Engineer: A phenylalanine on a short helical turn stands out among the strands and loops of this site. The target is a CspA-family cold shock protein from Actinomycetes.

Target sequence: MSAQQGIVREWHEELGWGVIDAPTVPGGCWAHFSALEMPGYRVLSAGQRVTFVAEAGEQDGFAYRAVSVRPN

Starting minibinder: SKEEIERLKNAMIKAFEFINPELGKIAKELLERFGVESMEELKKAVRAAKKADEVYVKTGSVEKFREVVERELGLQ

The predicted pose of the binder on its target:
């Protein structure tokens, strides 16, 4: 699956997960902190632009799950 | 809610299984021993897992991942 651009809808820092929006993932893409590929503390912020790979798969009520996420 | 806590606990276990099956096994075992029944316990488990993940990324060591989770959750 190819990397694509997305915008972080929400990030629940204390719980370690969030949602990424992009046209290719209707309803949003669920993302866990362990999928973040970044130096330092692994956290995202709402409105942040990211490059991510999604796969189809139900996770916590979302139809898509992030395989990898990196900040732009 | 208890249902949300259980879902988020299981989501963390699955995320680590995706990285390395042994990490998922360790996360499942240690979270069951710790007993995640409240949001505060879930937050503590997330903090422990973040520290362990950092060590795993730096070292590639499943055993060091386990040791960090055990230490942070007081399961030694």
């Amino acid at each position: 699956m190819s990397a694509q651009q997305g915008i972080v809808r929400e990030w629940h820092e204390e719980l370690g997960w969030g949602v990424i929006d992009a046209p290719t993932v209707p309803g949003g893409c669920w993302a866990h902190f362990s999928a973040l590929e970044m130096p330092g503390y692994r956290v995202l912020s709402a409105g942040q632009r990211v490059t991510f790979v999604a796969e189809a798969g139900e996770q916590d009520g979302f139809a898509y799950r992030a395989v990898s996420v990196r900040p732009n | 809610s208890k249902e949300e806590i259980e879902r988020l606990k299981n989501a963390m276990i699955k995320a680590f299984e995706f990285i390395n099956p042994e990490l998922g096994k360790i996360a499942k075992e240690l979270l069951e021993r710790f007993g995640v029944e409240s949001m505060e316990e879930l937050k503590k488990a997330v903090r422990a897992a973040k520290k362990a993940d950092e060590v795993y990324v730096k070292t590639g060591s499943v055993e060091k991942f386990r040791e960090v989770v055990e230490r942070e959750l007081g399961l030694q």

Analyst: All structures and binding effects here are computed, with none tested by experiment.

Engineer: In binder helix 1, Leu8 rests against target Trp17. What does L8V do?

Analyst: Predicted affinity falls, and the design has no reliable bound arrangement. Valine may be too short to reach the ring. The starting design remains the incumbent, the best so far and the basis for the next swap.

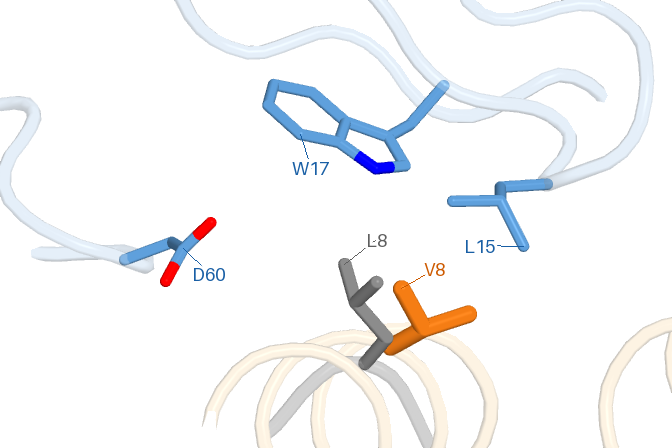
L8V is shown with the old side chain gray, the new one orange, and target Leu15, Trp17 and Asp60 blue. Here and below, any dashes link polar atoms that lie close in one sampled model; the discussion ignores those that don't recur across predictions.

Engineer: In binder helix 3, Lys50 salt-bridges target Glu13, touches Phe33, and hydrogen-bonds to Tyr41 and the Glu13 backbone. What about K50R?

Analyst: It is expected to help, and is kept. Arginine gives up Glu13 but adds packing against Tyr41 and a hydrogen bond to the backbone of target Arg42. Its flat guanidinium group probably suits these aromatic surroundings.

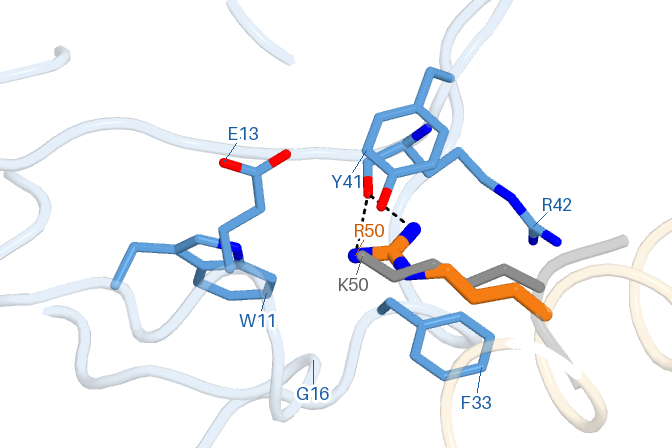
K50R is shown among target Glu13, Phe33, Tyr41 and Arg42.

Engineer: On the same helix, Leu42 contacts target Leu15. How does L42K fare?

Analyst: The design is expected to be a far weaker binder, and its placement is uncertain. Burying a charge against leucine is probably costly. Leu42 stays.

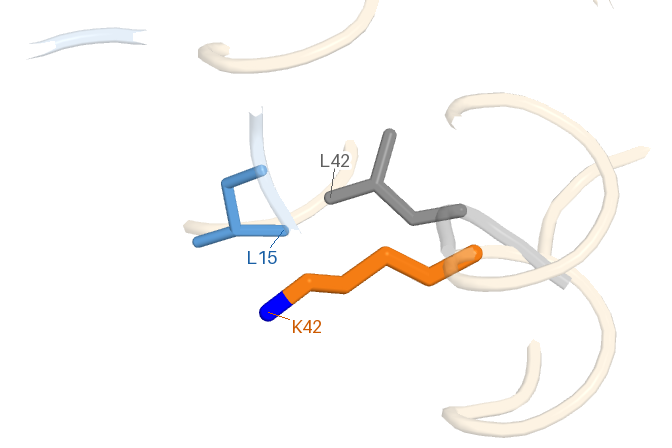
L42K is overlaid on the earlier design's pose beside target Leu15.

Engineer: Ile19, in binder helix 1, only grazes target Ser34. And I19R?

Analyst: Predicted affinity rises sharply, making this the incumbent. Arginine settles against Ser34, despite the like charge of target Arg42 nearby. Elsewhere, binder Lys14 gains a salt bridge to target Glu58, while binder Asp53 leaves target Phe33. Longer reach plausibly improves the fit.

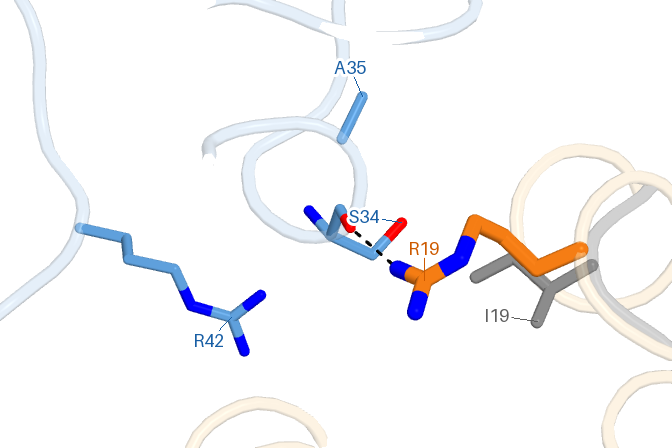
I19R is shown with target Ser34, Ala35 and Arg42.

Engineer: Arg71, in binder helix 4, has no lasting target contact. Does R71K matter?

Analyst: Predicted affinity is essentially unchanged. Lysine finds no partner either, presumably being too distant, so Arg71 stays.

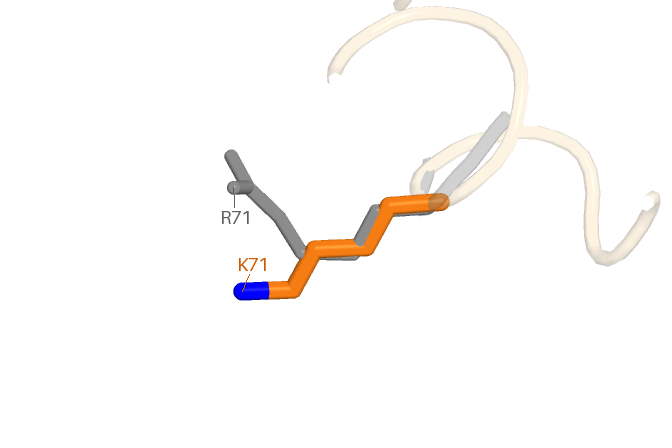
R71K is shown with no target residue close enough to draw.

Engineer: Binder Arg50 lies against target Phe33 and Tyr41, hydrogen-bonding to Tyr41 and the Arg42 backbone. What if R50K restores lysine?

Analyst: The predicted effect is strongly negative, so Arg50 stays. Lysine bonds to the target's Glu13 backbone but loses the Tyr41 packing and Arg42 bond. Binder Lys14 also loses a bond to the target's Glu58 backbone. This again suggests that covering Tyr41 matters.

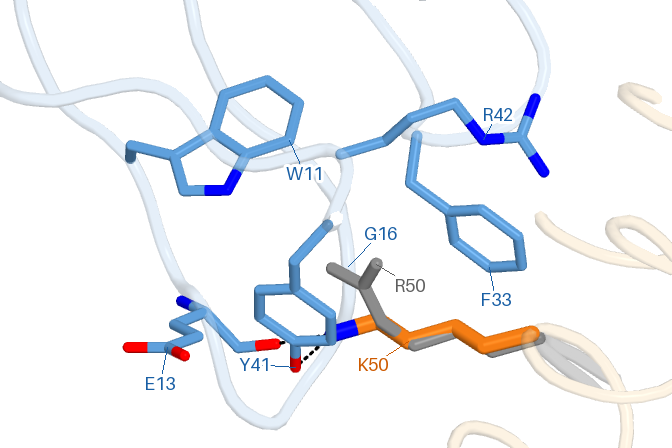
R50K is shown among target Glu13, Phe33, Tyr41 and Arg42.

Engineer: Asp53, in binder helix 3, forms a salt bridge with target Arg42. What comes of D53W?

Analyst: The design is predicted to bind more tightly and becomes the incumbent. Tryptophan spreads over target Phe33, Ser34 and Arg42, and that broad contact probably outweighs the lost charge pair. Binder Phe16 leaves Ser34, while binder Arg19 now touches target Ala35 and hydrogen-bonds to Ser34 and the Ala66 backbone.

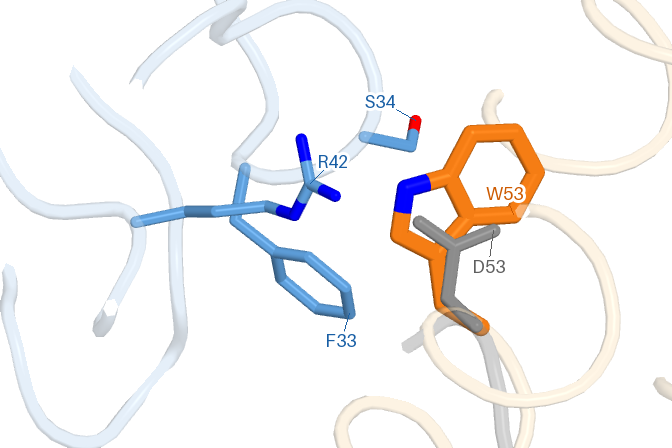
D53W is shown with target Phe33, Ser34 and Arg42.

Engineer: Binder Leu8 still leans on target Trp17. What does L8E give?

Analyst: The predicted effect is neutral, and Leu8 stays. Glutamate hydrogen-bonds to Trp17 and touches target Leu15. Taken with valine, this suggests that reach matters more here than hydrophobicity.

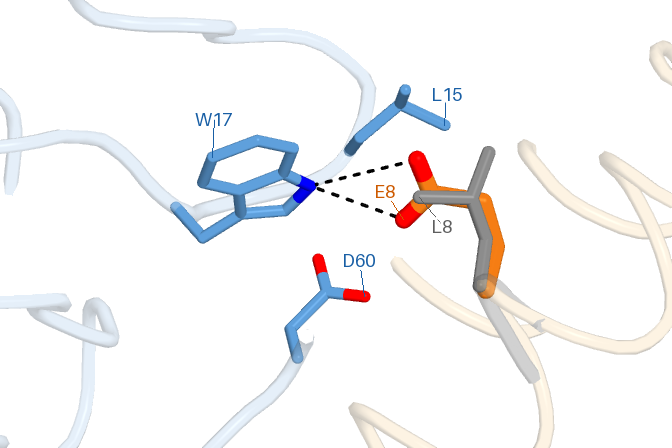
L8E is shown with target Leu15, Trp17 and Asp60.

Engineer: Binder Arg50 covers target Phe33 and Tyr41, and now hydrogen-bonds to Tyr41 and the Glu13 and Arg42 backbones. How about R50M?

Analyst: Predicted affinity holds about level, leaving Arg50 in place. Methionine makes none of those bonds but covers both rings, so packing by a long side chain may suffice.

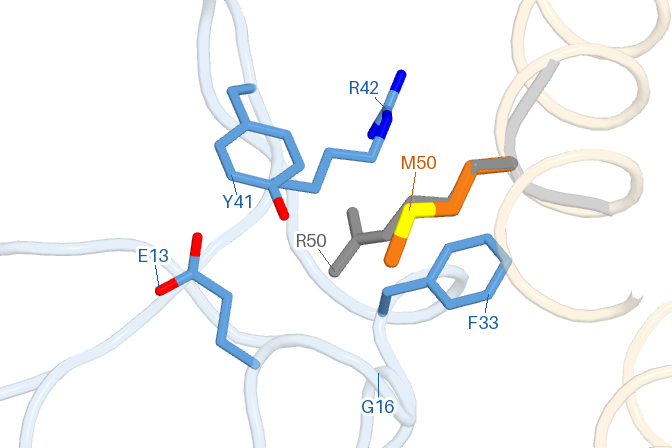
R50M is shown among target Glu13, Phe33, Tyr41 and Arg42.

Engineer: Ala15, in binder helix 1, sits against target Trp30 and His32. And A15N?

Analyst: It is expected neither to help nor to hurt, so Ala15 stays. Asparagine keeps both contacts and hydrogen-bonds to target His32 and Ser34. However, binder Phe16 and Arg19 lose packing against target Phe33 and Ser34, respectively, perhaps cancelling the gain.

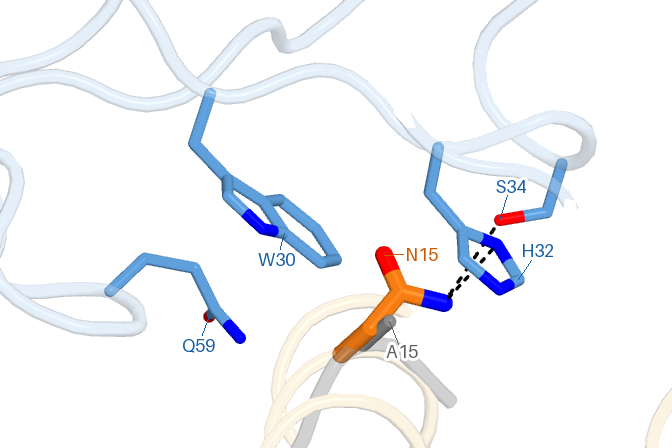
A15N is shown with target Trp30, His32, Ser34 and Gln59.

Engineer: Val46, in binder helix 3, touches target Leu15. What happens with V46I?

Analyst: The design is predicted to bind about as tightly, and Val46 stays. Isoleucine keeps that contact, while binder Leu8 gains one with Leu15 and binder Leu42 loses its own. The packing seems merely redistributed.

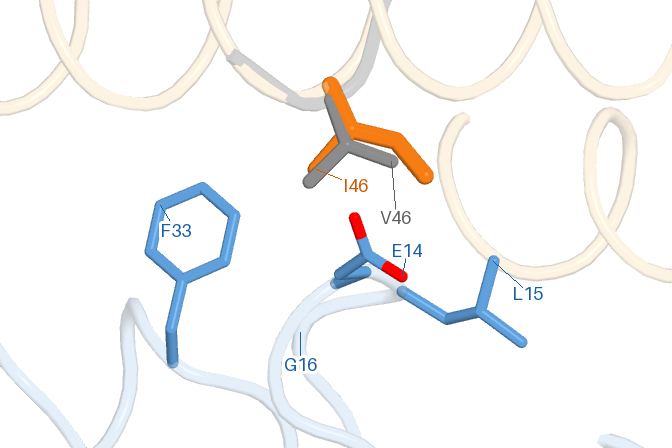
V46I is shown with target Glu14, Leu15 and Phe33.

Engineer: Lys14, in binder helix 1, pairs with target Glu58, bonds to its backbone, and touches Gln59, close to the target's positive Arg65. What about K14R?

Analyst: No real change in affinity is predicted, so Lys14 stays. Arginine keeps the backbone bond and remains near Arg65, but drops the salt bridge and Gln59 contact. The contacts don't explain why those losses are tolerated.

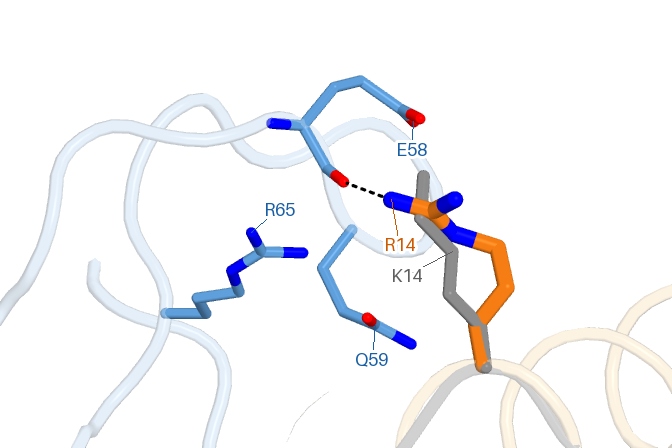
K14R is shown with target Glu58, Gln59 and Arg65.

Engineer: Back at binder Val46, against target Leu15, what does V46T do?

Analyst: Predicted affinity hardly moves, and the incumbent stands. Threonine touches target Glu14 and Leu15, and binder Met39 also reaches Leu15. Its valine-like shape probably preserves the fit.

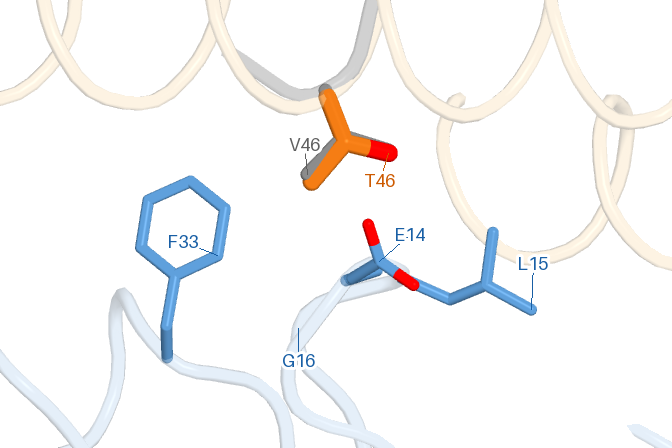
V46T is shown with target Glu14, Leu15 and Phe33.

Engineer: Glu54, in binder helix 3, salt-bridges target Arg42. How does E54S compare?

Analyst: It is expected to be a comparable binder, so Glu54 stays. Serine hydrogen-bonds to Arg42, which may be an adequate substitute for the charge pair.

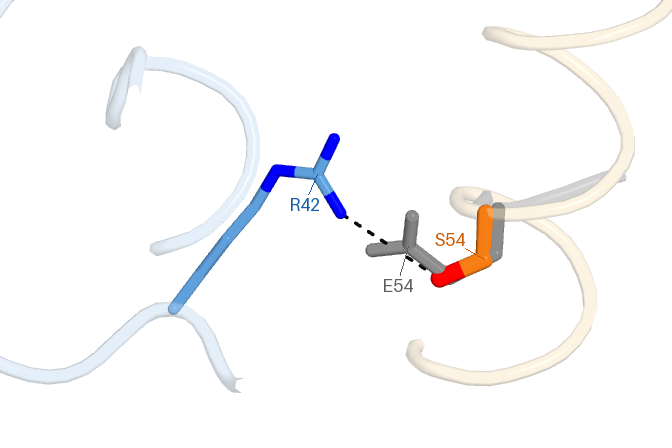
E54S is shown beside target Arg42.

Engineer: Binder Arg19 lies along target Ser34 and Ala35, hydrogen-bonding to Ser34 and the Ala66 and Val67 backbones. And R19W?

Analyst: The predicted effect is negligible, and Arg19 stays. Tryptophan loses the backbone bonds but keeps the rest, while binder Met39 picks up target Leu15. Size and contact with Ser34 seem to matter more than charge.

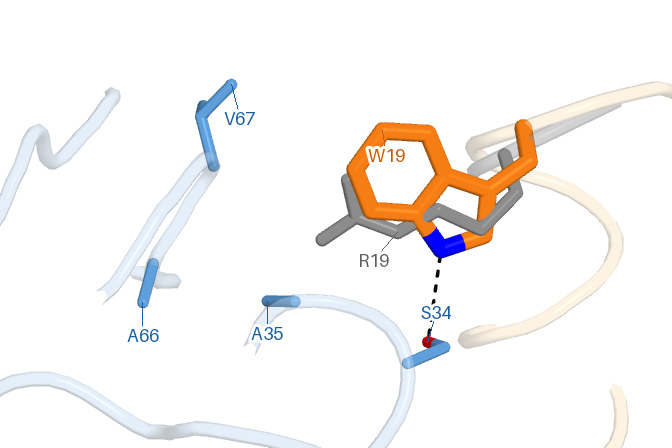
R19W is shown with target Ser34, Ala35, Ala66 and Val67.

Engineer: Arg7, in binder helix 1, rests on target Asp60 and forms a salt bridge with it. What follows from R7F?

Analyst: This swap is expected to hurt, so Arg7 stays. Phenylalanine still touches Asp60 but cannot pair with its charge, which is the likely cost.

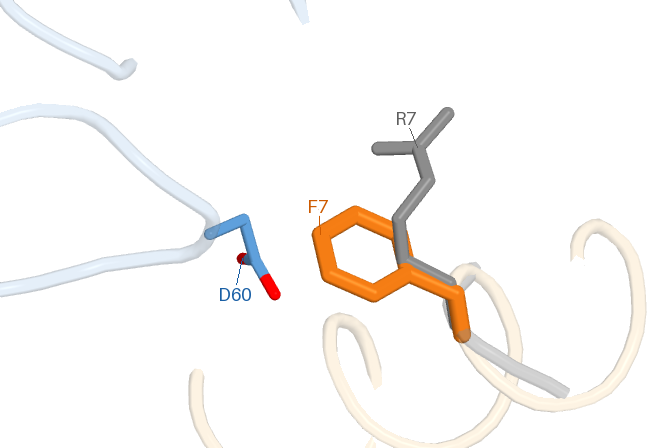
R7F is shown beside target Asp60.

Engineer: Binder Arg50 still has its hydrogen bonds and its contact with target Phe33 and Tyr41. What does R50N do?

Analyst: The design is predicted to bind more weakly, and Arg50 stays. Asparagine touches both rings and target Arg42, keeping that backbone bond but losing those to target Glu13 and Tyr41. Since methionine manages without these bonds, the likelier problem is that a short, polar side chain covers the rings less well. New contacts from binder Val46 to target Glu14 and binder Trp53 to the target's Ser34 backbone do not compensate.

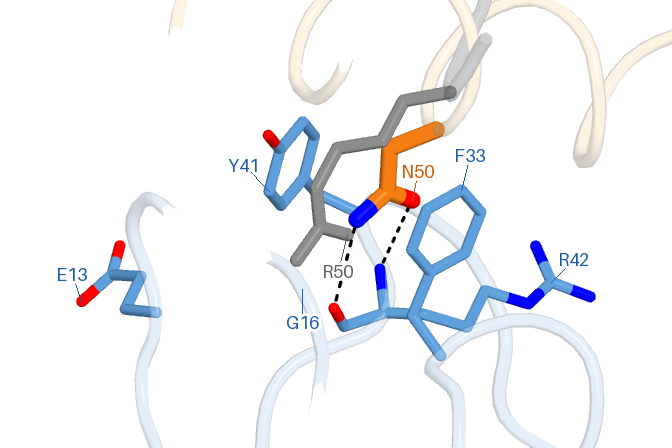
R50N is shown among target Glu13, Phe33, Tyr41 and Arg42.

Engineer: Which design comes out best overall?

Analyst: The one carrying I19R/K50R/D53W. It is predicted to bind far more tightly than the start, with a confidently modelled interface.

Its sequence: SKEEIERLKNAMIKAFEFRNPELGKIAKELLERFGVESMEELKKAVRAARKAWEVYVKTGSVEKFREVVERELGLQ

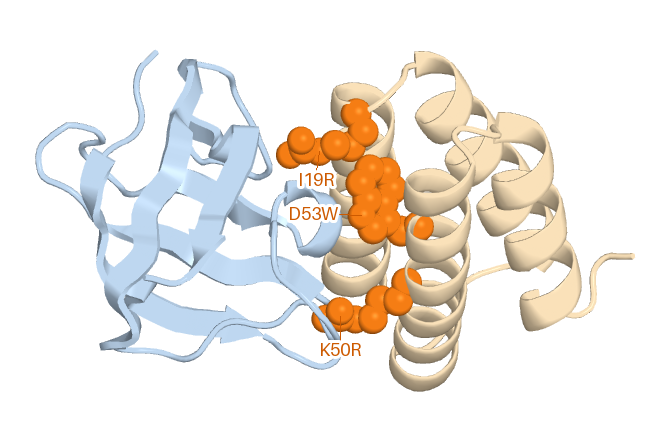
The whole complex is shown with the target pale blue, the binder pale orange, and the I19R/K50R/D53W side chains as orange spheres.

Engineer: So what does this target want from a binder?

Analyst: The predictions favor large side chains around target Phe33, Ser34, Tyr41 and Arg42. On the binder, that means arginine or tryptophan at 19, arginine or methionine at 50, and tryptophan at 53. They also favor arginine at 7 facing target Asp60, enough reach at 8 to meet target Trp17, and leucine at 42 against target Leu15.

Binder positions 14, 15, 46 and 54 tolerate the swaps tried, and extra hydrogen bonds alone need not raise predicted affinity. The predictions argue against valine at 8, phenylalanine at 7, lysine or asparagine at 50, and lysine in the hydrophobic contact at 42.